The binder covers a largely nonpolar patch of strand and loop residues, with a few acidic and polar groups, on a DUF4437 domain-containing protein from Gammaproteobacteria.

Target: MKKFILLIASIIFSQALHAADDIKSVVLKEEKKQFVTVMDPIQFADVYGDASTKSYGRFGKFPANFETPMHVHSHGYRAIVVKGLMTNPFGDEKNAPVMKPGSFWSVKAGDNHKTACVSDVSCEFFVYSEHSFDFKVVDEK

Starting nanobody (VHH): QLQLVESGGGLVQAGGSMRLSCAASRNIVLYVVGWHRQAPGKQRELVAKIVWNAKAYADSVKGRFTISRDNTKNTVYLQMNSLKVEDTAVYYCAAVDVLTKEAYWGQGTQVTVSS

A model of the two together, with the target as the first chain:
């Protein structure tokens, strides 16, 4: 009696596990931006990633003549001015450059700064980081 | 627990002025602080709010009411000028955490505008 040994060839479909890239092939037309209030009155329109938990890129909008308090972030970011006139003084800087559309700025983790819209029209910028966003006010007494 | 205590309410003649105060039990820089009011038989409505240097007002009070903040006293003020009988309400202070959205309310203070 021949014993049939049934060799079940297990086809192991090995998918290479790669970290998901948050960037997708996409075009976002200006009129398709969806601004939502995240830190009233500051609005954001998401493009990729998730600012609350991981890397991100998003448009930010400030009202005209608006400034943040002095604050820090746990992680740095990079930004480009899209509309309006903005400043980003570091520490006690008194004469921060006025940034017109196309200007770039970056913030290192732990650097005290303010961000402001100094024009009579609202400001828009694009901000991106490899890490999540937070916002910690430096105490004023 | 953030605690809010309103004061400054009372009786005032139409055309008069009054200032309300909202004293917070701790630092309020990370809060949107607002004044709401509720007239008898009406729903509570936002009157004014402040966060950092940004202020907003209900249309019915623009030009007459001014919201301001004194961070050294953890206090928000509502200056009410050119008062009308229709401004009669209980005025409530509220603070909303800008990050968590958790809200805290005061007990309210009565404002009565007599003709």
């Amino acid at each position: 009696m021949k014993k049939f040994i049934l060799l079940i060839a297990s086809i192991i479909f090995s998918q290479a596990l790669h970290a998901a890239d948050d960037i997708k092939s996409v075009v976002l037309k200006e009129e398709k931006k969806q601004f939502v209030t995240v830190m009233d009155p500051i609005q954001f329109a998401d493009v990729y990633g998730d600012a609350s938990t991981k890397s991100y890129g998003r448009f930010g909008k400030f009202p005209a003549n608006f400034e943040t308090p002095m604050h820090v972030h746990s992680h740095g970011y990079r930004a480009i001015v899209v509309k309006g006139l903005m400043t980003n003084p570091f520490g006690d800087e008194k004469n921060a450059p006025v940034m017109k559309p196309g200007s770039f700025w970056s913030v290192k983790a732990g650097d005290n700064h303010k961000t402001a819209c100094v024009s009579d029209v609202s400001c828009e910028f694009f901000v991106y980081s490899e890490h999540s966003f937070d916002f910690k006010v430096v105490d004023e007494k | 627990q953030l605690q809010l205590v309103e004061s400054g309410g009372g009786l005032v003649q139409a055309g008069g002025s009054m200032r309300l105060s909202c004293a917070a039990s701790r630092n309020i820089v990370l809060y949107v602080v607002g004044w709401h009011r509720q007239a008898p038989g009406k729903q509570r409505e936002l009157v004014a709010k402040i966060v950092w240097n940004a202020k907003a007002y209900a249309d019915s009070v623009k030009g007459r009411f001014t919201i301001s903040r004194d961070n050294t006293k953890n206090t928000v003020y509502l200056q009410m000028n050119s008062l009308k009988v229709e401004d009669t309400a209980v005025y409530y202070c509220a603070a909303v955490d800008v990050l968590t959205k958790e809200a805290y309310w005061g007990q309210g203070t009565q404002v009565t505008v007599s003709s």

All structures and binding outcomes here are predicted, not measured. Numbering runs sequentially along each chain, without an antibody scheme. Every replacement is in the binder, and each variant is built on and compared with the reference, the best design so far.

## Variant 1: position 99

The replacement is L to K at position 99 in CDR3, where leucine rests against target M39. The complex shows greatly impaired predicted binding, with no reliable placement of the binder. A charged side chain probably makes a poor partner for the nonpolar methionine.

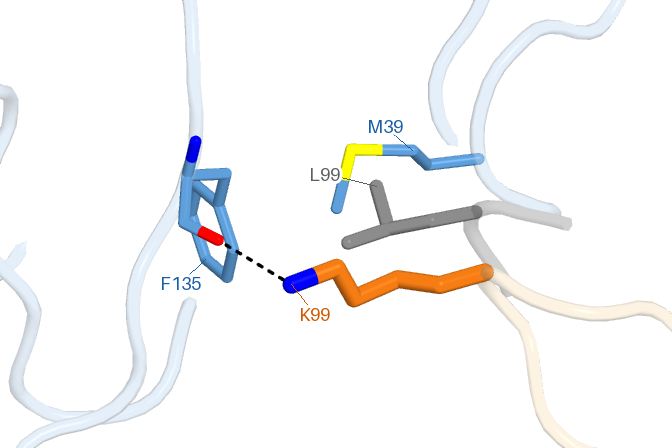
L to K at position 99 near target M39 and F135, with the old side chain gray, the new one orange and target residues blue. Throughout, dashed lines are the polar contacts of just the one model drawn; the text counts only contacts that most of the models share.

## Variant 2: positions 30 and 52

This variant combines L to P at position 30 (CDR1) with W to R at position 52 (CDR2). The leucine touches target F135 and V137, while the tryptophan lies against target M39, I42, F66, T68, P69 and F135. The computed outcome is a steep decline, and the binder's position becomes uncertain. Both replacements plausibly disrupt hydrophobic packing, but their effects cannot be separated.

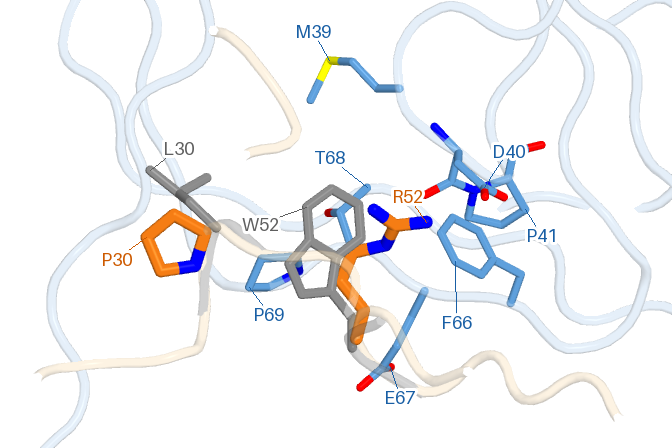
L to P at position 30 and W to R at position 52, overlaid on the reference pose near target M39, F66 and P69.

## Variant 3: position 53

N to W at position 53 replaces a CDR2 asparagine that hydrogen-bonds to the backbone of target N65 and E67 and touches F66 and E67. Relative to the reference, this variant is expected to bind far worse. No dependable complex emerges, perhaps because a bulky indole cannot reproduce the small amide's hydrogen bonds.

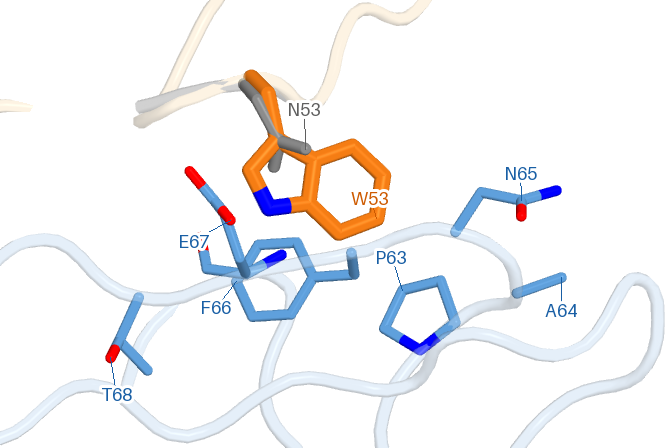
N to W at position 53, overlaid on the reference pose near target N65, F66 and E67.

## Variant 4: positions 29 and 32

In CDR1, V to I at position 29 comes with V to A at position 32. These valines touch target V137 and D40, respectively. The pair is predicted to enhance affinity, and this variant becomes the reference.

Binder I29 reaches target P69 as well as V137, while A32 only grazes target D40. Elsewhere, binder V51 gains contact with target D40, and binder A54 loses target P41. Longer nonpolar reach or more room around the aspartate could explain the gain, but neither replacement is tested alone.

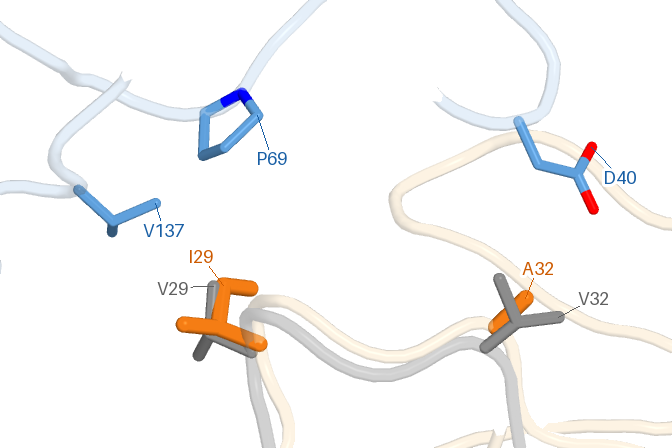
V to I at position 29 and V to A at position 32, with target D40, P69 and V137.

## Variant 5: position 99

L to P at position 99 changes the leucine beside target M39. According to the prediction, it makes the binder much worse at holding the target, leaving no trustworthy pose. Lysine and proline both fare badly here, suggesting that leucine's nonpolar reach matters.

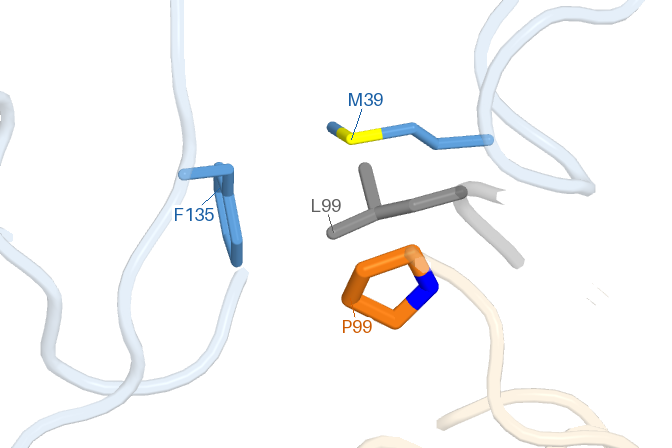
L to P at position 99, with target M39 and F135.

## Variant 6: position 29

I to W at position 29 enlarges the side chain touching target P69 and V137. The modelled complex shows severely impaired binding. Tryptophan touches the same residues, so the contacts do not explain the loss, though its bulk may fit poorly.

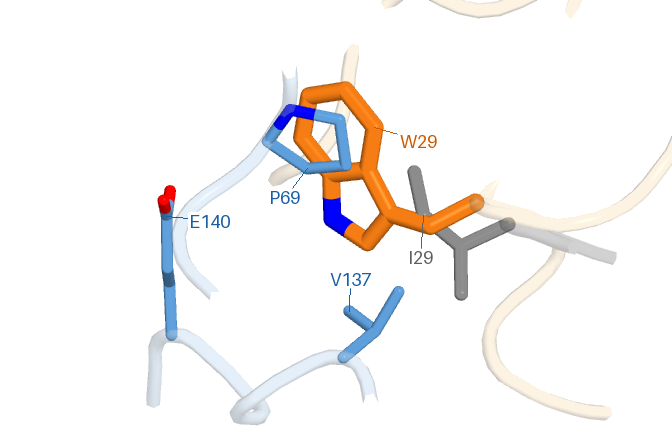
I to W at position 29, with target P69, V137 and E140.

## Variant 7: position 52

W to V at position 52 removes the ring spanning target M39, I42, F135 and the loop around F66. The predicted outcome is a large decline, with no well-defined binding mode. Valine is hydrophobic too, but presumably too small to bridge these segments.

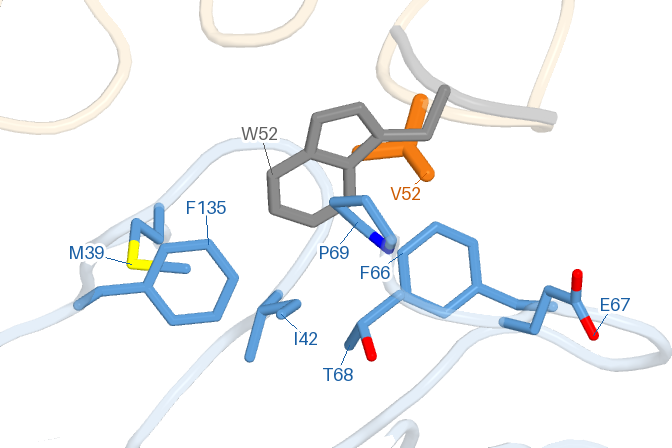
W to V at position 52, overlaid on the reference pose near target M39, I42, F66 and F135.

## Variant 8: position 49

K to L at position 49 replaces the CDR2 lysine that forms a salt bridge with target D40. Against the reference, the variant is expected to bind far worse. The binder cannot be placed reliably, probably because leucine offers the aspartate no complementary charge.

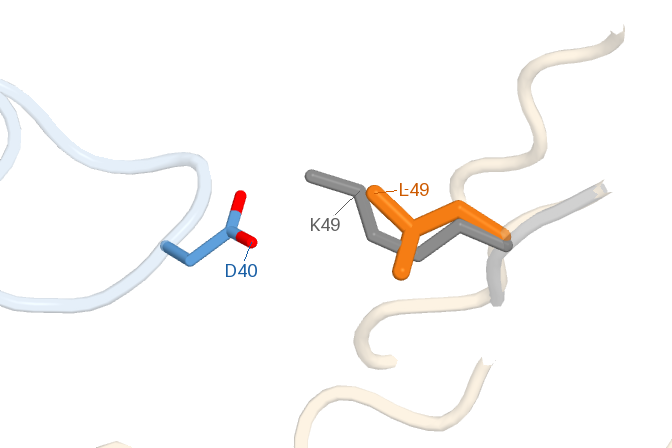
K to L at position 49, overlaid on the reference pose beside target D40.

## Variant 9: position 98

V to L at position 98 lengthens a CDR3 side chain touching target M39. The change is computed to enhance affinity and is carried into the reference. Leucine keeps M39 and adds target D40, so its extra carbon likely fills space that valine cannot reach.

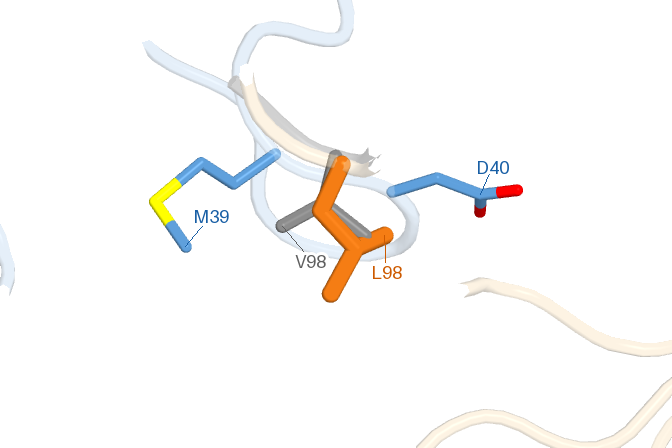
V to L at position 98, with target M39 and D40.

## Variant 10: position 51

V to E at position 51 changes a CDR2 valine lying against target D40 and P41. In the prediction, the binder becomes much worse at holding the target and has no convincing pose. Repulsion between the glutamate and target D40 is a plausible cause.

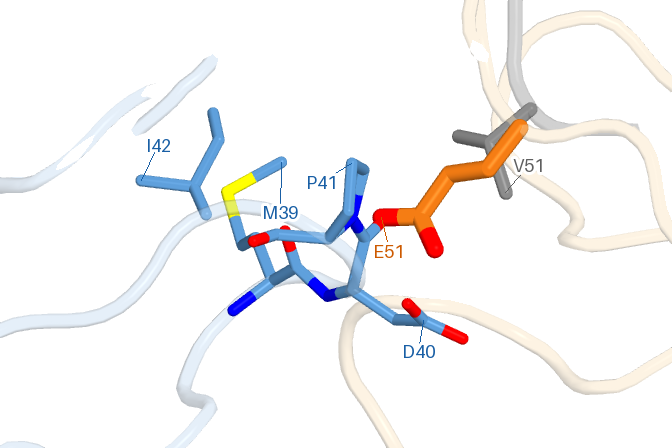
V to E at position 51, overlaid on the reference pose near target D40 and P41.

## Variant 11: positions 51 and 52

V to F at position 51 accompanies W to T at position 52. The valine touches target D40 and P41, and the tryptophan covers the patch around target M39 and F66. The complex shows sharply impaired predicted binding, and its arrangement is uncertain. Losing the tryptophan could be enough, so this says little about phenylalanine itself.

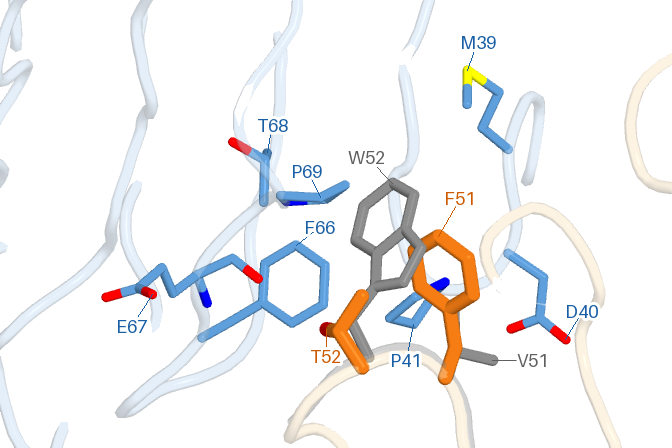
V to F at position 51 and W to T at position 52, overlaid on the reference pose near target M39, D40, P41 and F66.

## Variant 12: position 52

W to V at position 52 is now tried with binder L98 present, again replacing the ring between target M39, F66 and their neighbours. The computed result is a steep decline with no settled pose. The longer side chain at position 98 apparently cannot compensate for the missing ring.

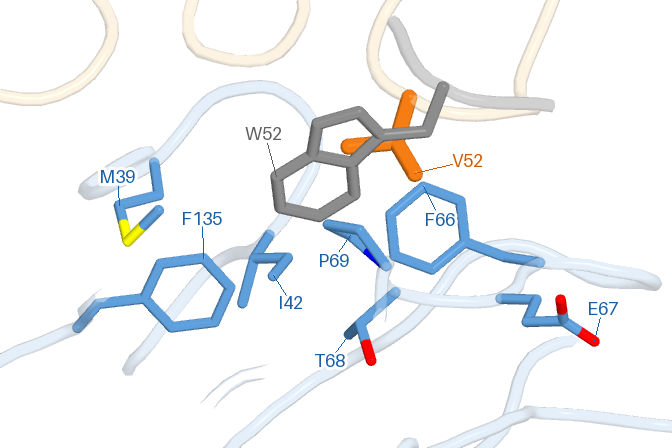
W to V at position 52, overlaid on the reference pose near target M39, F66, P69 and F135.

## Variant 13: position 49

K to H at position 49 changes the salt-bridge partner of target D40. This variant is predicted to bind far worse than the reference, and no clear placement emerges. Histidine is shorter than lysine and mostly uncharged at neutral pH, so, like leucine, it probably cannot sustain the ion pair.

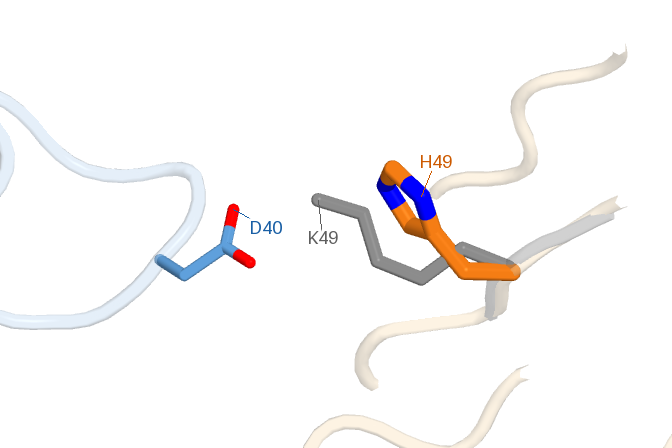
K to H at position 49, overlaid on the reference pose beside target D40.

## Variant 14: positions 96 and 98

In CDR3, V to T at position 96 joins L to V at position 98. Binder V96 has no persistent target contact, while L98 touches target M39 and D40. The pair is predicted to reduce affinity.

The threonine also makes no lasting contact, and the new valine keeps only M39. Undoing variant 9 likely contributes, although an indirect effect from position 96 remains possible.

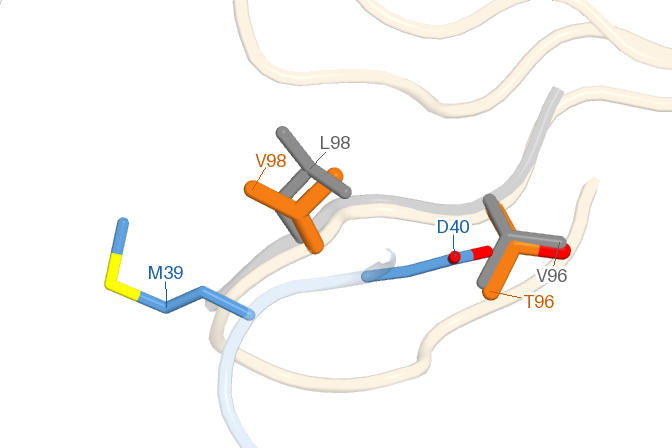
V to T at position 96 and L to V at position 98, with target M39 and D40.

## Variant 15: position 54

A to Y at position 54 replaces a CDR2 alanine touching target F66. According to the prediction, it makes the binder far better at holding the target, and this variant becomes the reference.

Tyrosine keeps F66 and reaches target P41 and P63, while binder K49 adds packing against target D40. Aromatic rings sit well against prolines, so the gain plausibly comes from covering surface beyond the reach of alanine's methyl group.

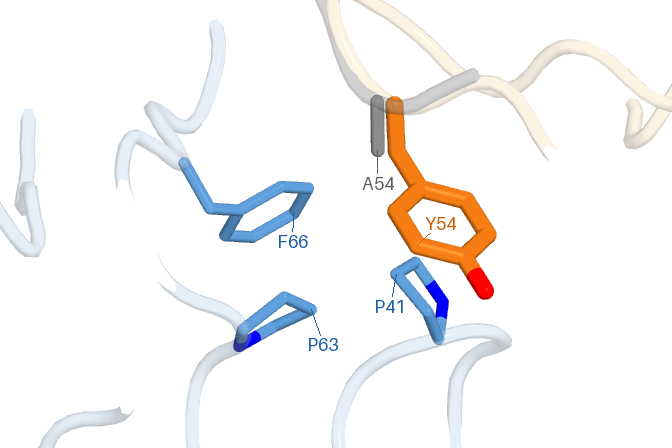
A to Y at position 54, with target P41, P63 and F66.

## Variant 16: position 98

L to Y at position 98 replaces a leucine that, in this reference, rests on target D40. The modelled complex shows greatly impaired binding.

Tyrosine touches target M39 and D40 and hydrogen-bonds to the D40 backbone. However, binder L30, K49 and W52 lose their packing against target F135, D40 and M39, respectively. The larger ring seems to gain local contacts at the expense of the wider fit.

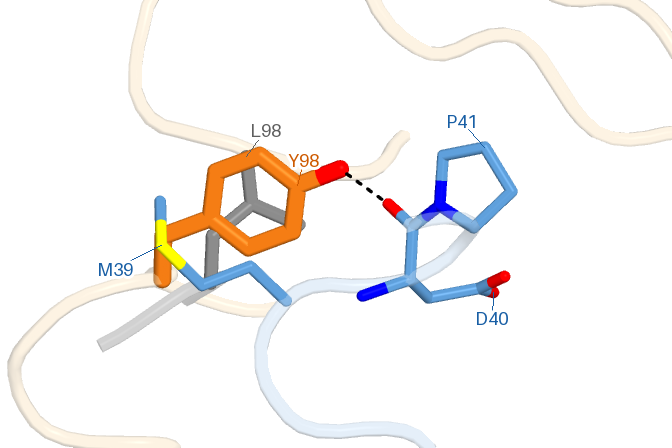
L to Y at position 98, with target M39, D40 and P41.

## What the predictions favor

The overall best is variant 15, which carries I29, A32, Y54 and L98 and is predicted to bind far better than the start.

Its sequence: QLQLVESGGGLVQAGGSMRLSCAASRNIILYAVGWHRQAPGKQRELVAKIVWNYKAYADSVKGRFTISRDNTKNTVYLQMNSLKVEDTAVYYCAAVDLLTKEAYWGQGTQVTVSS

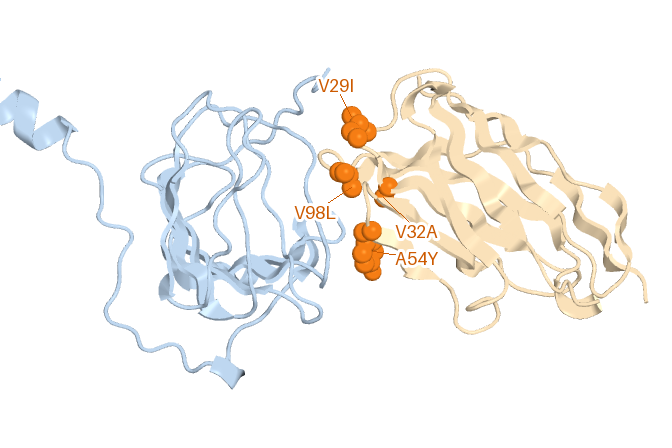
The whole final complex, with the target pale blue, the binder pale orange and side chains that differ from the start as orange spheres.

The predictions favor an interface centred on the binder's CDR2. W52 supplies a large aromatic ring for the hydrophobic patch, and Y54 another for target P41, P63 and F66. Binder K49 gives target D40 a positive partner, V51 provides compact nonpolar packing beside it, and N53 offers a small amide to the target backbone.

Around this core, they favor medium-sized aliphatic side chains: binder I29 and L30 near target V137 and F135, and binder L98 and L99 against target D40 and M39. A small alanine is acceptable at position 32, at least alongside I29. Binder K101 hydrogen-bonds to the backbone of target V38, though no variant tests it.

The predictions argue against shrinking W52, neutralizing K49, placing an acid at position 51, or putting lysine or proline at position 99. Aromatic bulk depends on location: tyrosine is favored at position 54 but disfavored at 98, and tryptophan is disfavored at 29 and 53.